The binder covers a mostly helical surface of an archaeal HxlR-family transcriptional regulator. Aromatic and aliphatic side chains fill the middle of this surface, and charged ones lie around its rim.

Target sequence: MKESLIETTYSTEWSGIWQVLGCKWTFHILRFLAVQDAQFNQIQTAIDGLPASTLSTRLKALEEERIVSRTVEDSSPPTVEYSLTEKGTELAAIIEQIEELESRYA

Starting binder, an 80-residue miniprotein: SKLSEKEREERREFLRPALLFGFFRAKEELGMSNEEAMRLLELFYRYILEKLDSGELSNDDDSDETWDRVFNEFVRRVRS

All structures and outcomes here are computed predictions, and none is measured experimentally. Each step makes one or more swaps in the current lead, the best binder so far, and is compared with it.

The first step is R16H, in binder helix 1, where the arginine lies against target F27 and E102 and forms a salt bridge with the latter. Predicted affinity decreases. Histidine keeps F27 but offers E102 only a hydrogen bond, which suggests that the charge pair matters.

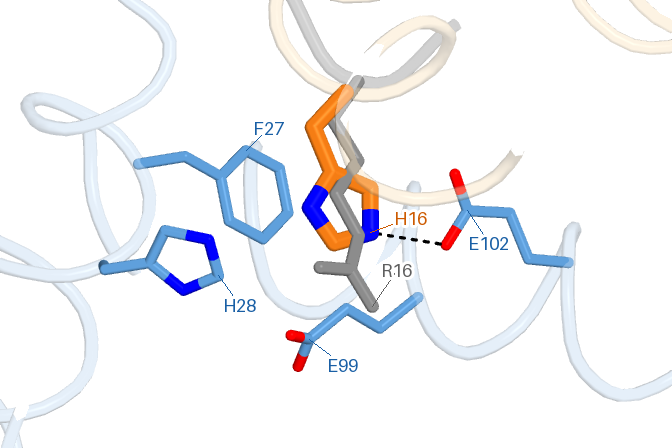
R16H with target F27, H28, E99 and E102, showing the old side chain in gray, the new in orange and target residues in blue. Only one of the repeated predictions is pictured each time, with dashes for its possible hydrogen bonds; the text follows the consensus of the predictions, so the two can differ.

Next come E42D and R46M in helix 2, with D64E in helix 3. Binder E42 touches target L101, pairs with R104 and hydrogen-bonds to Y105. Binder R46 also meets Y105, while D64 grazes target W18 and G22. The prediction is essentially unchanged. The shorter D42 keeps its salt bridge but loses target Y105, M46 stays on that ring, and E64 reaches target W18.

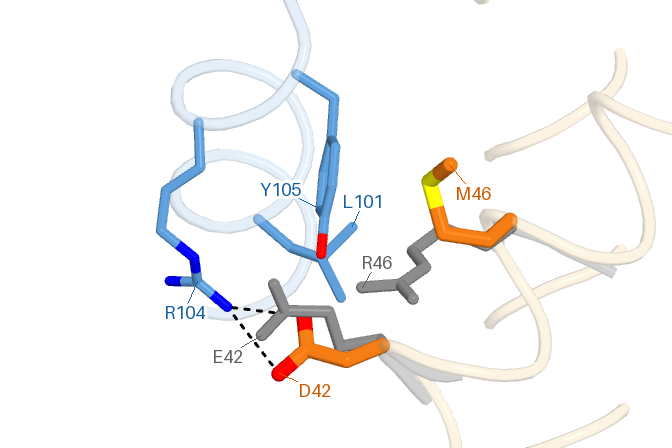
E42D and R46M beside target L101, R104 and Y105.

R46W, D64Y and W67L revisit two of those positions and replace a helix 3 tryptophan that skims target G22. The variant comes out behind in the prediction. W46 rests on target Y105 and Y64 on target W18, but L67 finds no lasting partner. Binder E42 loses Y105, perhaps crowded by the new tryptophan.

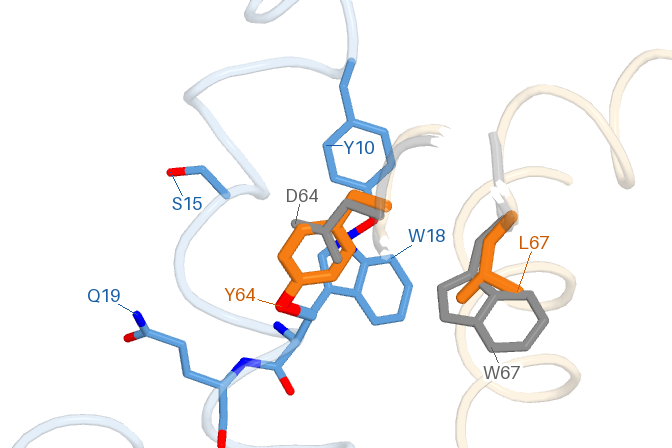
D64Y and W67L near target Y10, S15, W18 and Q19, with the old binder superimposed on the new pose.

N34L and Y45E both fall in helix 2. The asparagine brushes target E90 and I94, and the tyrosine lies against target E102 and Y105. Together the swaps are predicted to destabilize the complex severely, and no reliable pose emerges. Replacing a ring with an acid beside target E102 is a plausible cause, although N34L may contribute.

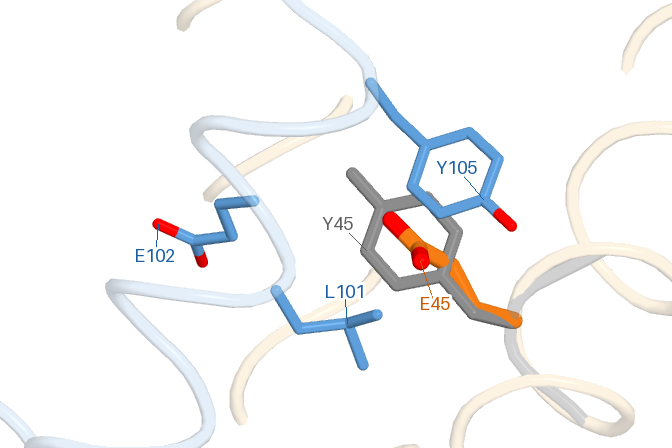
Y45E with target L101, E102 and Y105, the variant overlaid on the earlier pose.

R16N again replaces the arginine paired with target E102, while F23M replaces a helix 1 ring resting on target I94. Predicted affinity falls sharply. M23 still meets I94, but N16 retains only target F27. The binder shifts, its R12 leaving target E102 and its E13 leaving target H28. The missing salt bridge is again a likely factor.

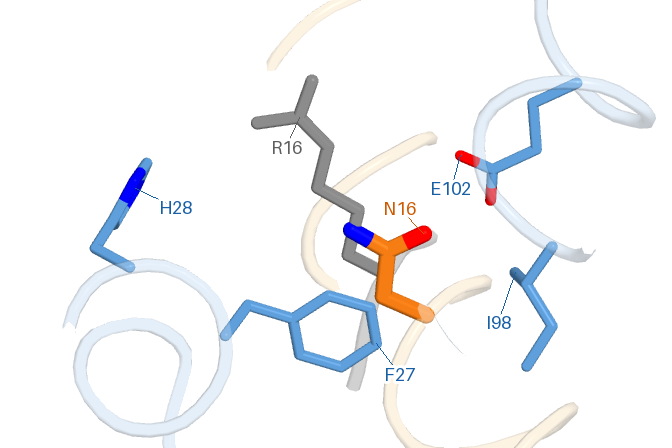
R16N among target F27, H28, I98 and E102.

R46P puts proline in place of the arginine against target Y105. This swap is predicted to stabilize the complex and is carried forward. P46 stays on Y105 and binder L49 joins it, while binder E42 lets go of target L101 and Y105. Methionine and tryptophan also touched Y105, so proline may act by reshaping helix 2 locally.

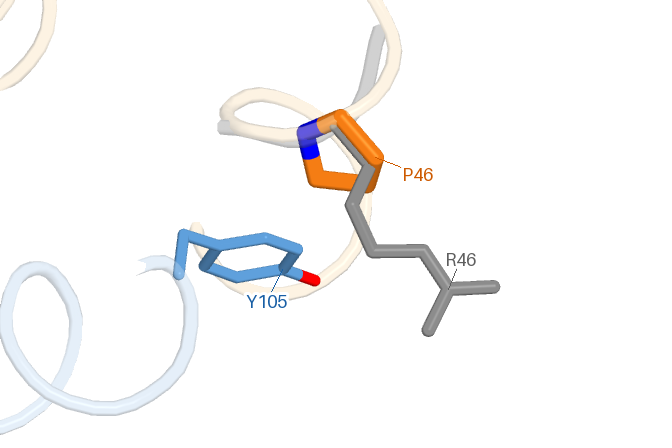
R46P next to target Y105.

The following step combines R16L, F21Q and F23Y in helix 1. Binder R16 pairs with target E102 and sits by F27 and the like-charged R31; binder F21 touches target W18, and F23 touches target I94. The result is far inferior by the score. Q21 and Y23 keep those partners, and L16 meets target F27, I95 and I98. The binder moves, however, taking its F24 off target W18 and L21. Losing the charge at position 16 may be responsible.

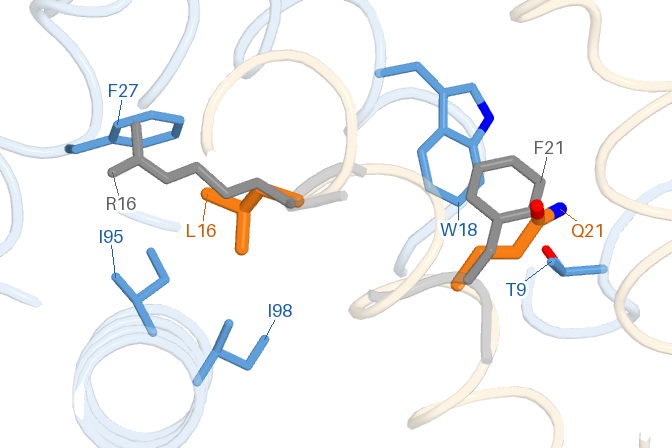
R16L and F21Q with target T9, W18, F27, I95 and I98, the old binder superimposed on the new pose.

F24V and L49A shrink two hydrophobic side chains. Binder F24, in helix 1, nestles among target W14, I17, W18, L21 and L91, and binder L49 leans on target Y105. The pair is expected to reduce affinity greatly. Valine no longer reaches W14 or L91, and alanine loses Y105. An underfilled pocket is a likely explanation, though the two effects cannot be separated.

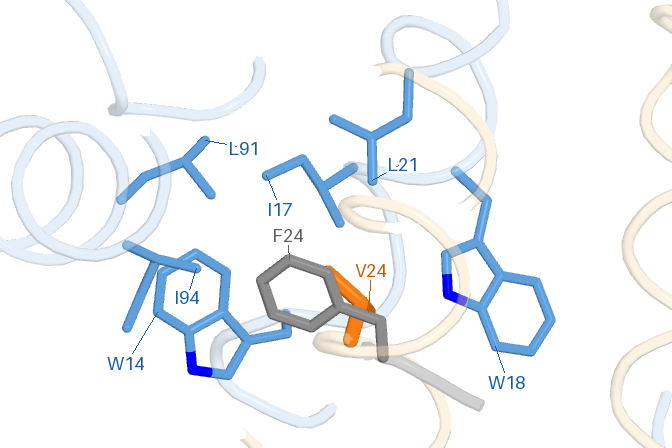
F24V amid target W14, I17, W18, L21, L91 and I94.

R16K keeps a positive charge at the position paired with target E102, and L20F enlarges a helix 1 leucine set against target L21, I95 and I98. Predicted affinity decreases. F20 adds target F27 and L30, yet K16 touches E102 without a salt bridge, and binder R12 loses its own bridge to that glutamate. Extra packing apparently does not repay these losses.

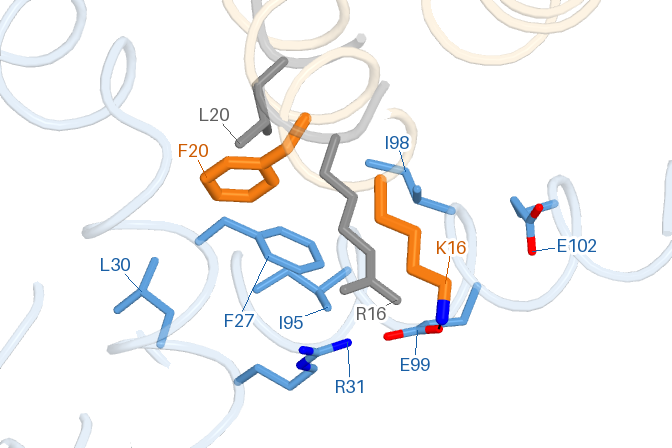
L20F and R16K with target F27, L30, R31, I95, I98, E99 and E102.

E13R, F24L and L41I alter the helix 1 glutamate hydrogen-bonded to target H28, the pocket phenylalanine, and a helix 2 leucine on target I98. This design comes out far behind in the prediction. In a shifted pose, R13 loses H28, L24 keeps only target W18, and I41 scarcely reaches I98. Any of these losses could contribute.

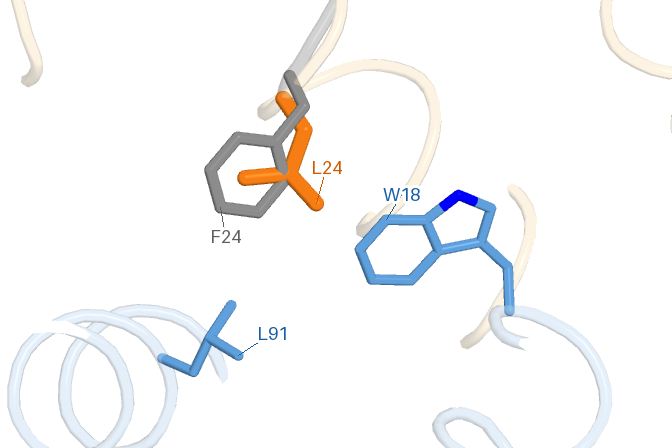
F24L with target W18 and L91, the old binder superimposed on the new pose.

F23Y and E28M change the ring on target I94 and a helix 1 glutamate lying against target W18. They are expected to enhance affinity, and both enter the current lead. Y23 still rests on I94. M28 spreads across target Y10, S11, W14 and W18, and binder K27 gains Y10. A flexible nonpolar chain probably suits these rings better than a carboxylate, although neither swap is tested alone.

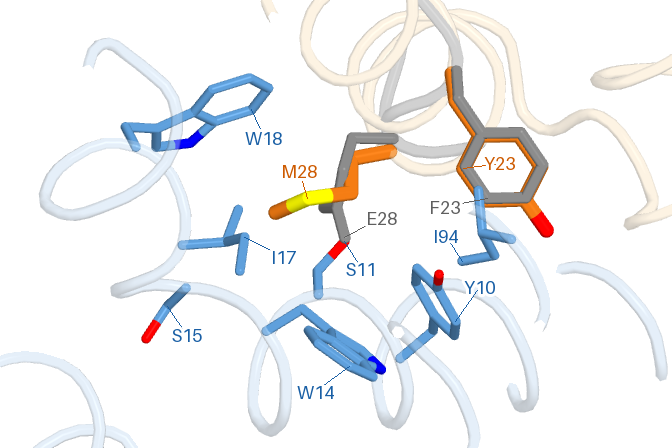
E28M and F23Y with target Y10, S11, W14, S15, I17, W18 and I94.

F21Q, E42D and L49I replace binder residues that touch target W18, R104 and Y105, respectively. Predicted affinity holds level. Q21 meets target W18 and L21, while I49 slips off Y105. D42 keeps the R104 salt bridge and adds a backbone hydrogen bond with Y105, suggesting that either acid can serve here.

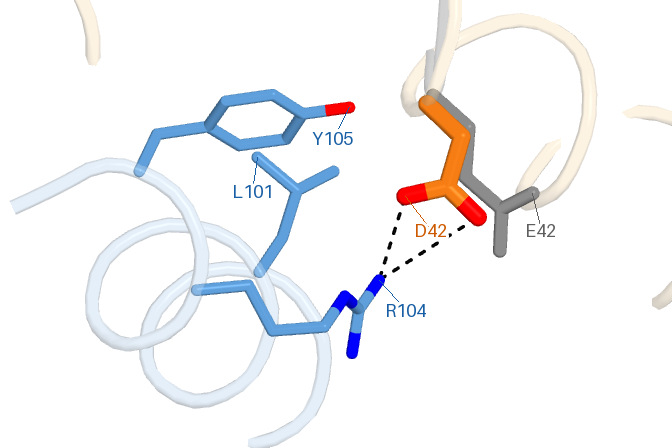
E42D beside target L101, R104 and Y105.

D64E, by itself, lengthens the helix 3 aspartate that grazes target G22. The two designs are about even by the score. E64 makes no persistent contact, as befits a peripheral position.

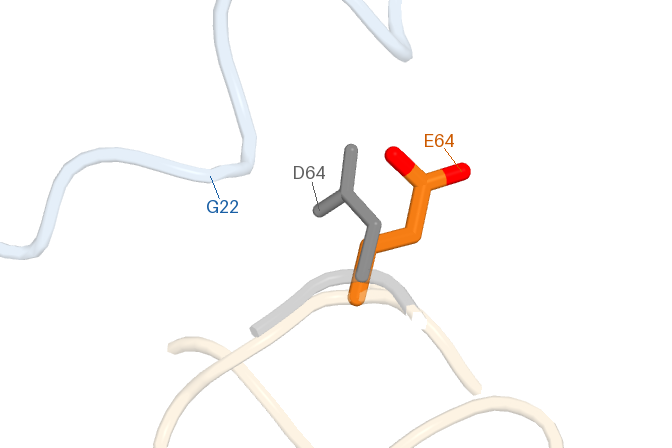
D64E near target G22.

R12E and E13R reverse two helix 1 charges, beside target E102 and H28 respectively, and L41F enlarges the leucine on target I98. The combination is predicted to destabilize the complex strongly. E12 now faces a like charge, and R13 loses its partner. F41 spans target I94, Q97, I98 and L101, but the binder shifts and its F24 leaves target W18 and L91. Repulsion and crowding may both be involved.

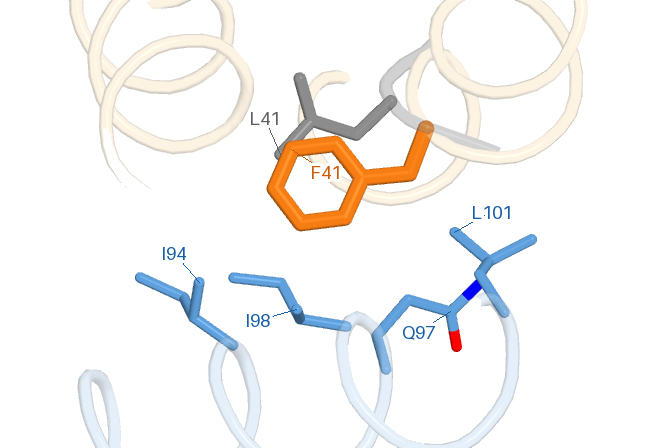
L41F with target I94, Q97, I98 and L101, the old binder superimposed on the new pose.

E13D shortens the acid that touches and hydrogen-bonds to target H28. The prediction barely moves. Aspartate keeps the hydrogen bond and adds a salt bridge to target K24, perhaps too exposed to solvent to add much.

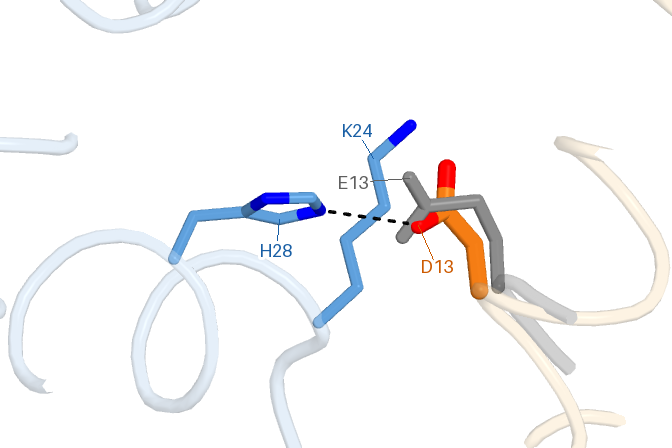
E13D with target K24 and H28.

E13D then returns with F21Q and W67Y. In the current lead, binder E13 meets target H28, F21 meets target W18, and W67 has no lasting contact. Predicted affinity increases, and all three swaps are kept. D13 again engages target K24 and H28, Q21 lies on target L21, and both Y67 and binder P17 approach target G22. Since E13D alone was neutral, the gain presumably needs one or both companions, but the contacts do not clearly explain it.

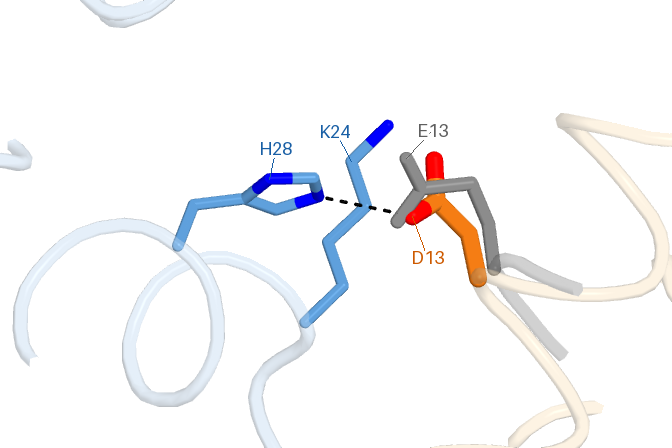
E13D, in the triple variant, with target K24 and H28.

This is the best design overall. It carries E13D, F21Q, F23Y, E28M, R46P and W67Y, and comes out far ahead of the start in the prediction, with a confidently modelled interface.

Final binder: SKLSEKEREERRDFLRPALLQGYFRAKMELGMSNEEAMRLLELFYPYILEKLDSGELSNDDDSDETYDRVFNEFVRRVRS

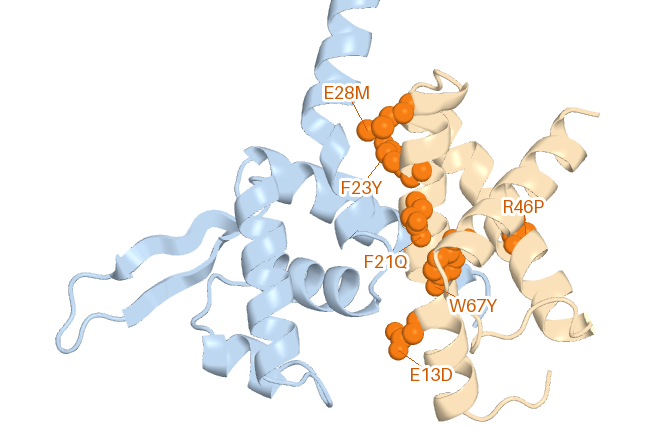
The final complex, with the target pale blue, the binder pale orange and side chains that differ from the start as orange spheres.

For this target, the predictions favor a hydrophobic center supplied mainly by binder helix 1. Phenylalanine at binder position 24 fills the pocket around target W14, I17, W18, L21 and L91, with methionine at 28 covering the neighboring rings. Leucines at 20 and 41 meet target I98, and an aromatic at 23 covers target I94. From helix 2, tyrosine at 45, proline at 46 and leucine at 49 gather around target Y105.

At the rim, the predictions favor arginine at binder position 16 for target E102, an acid at 13 for target H28, and an acid at 42 for target R104. Binder positions 21 and 64 appear more tolerant. They disfavor replacing R16 and, on evidence from combined swaps, shrinking F24, enlarging the central leucines, putting arginine at 13, or placing acids at 12 or 45 beside target E102.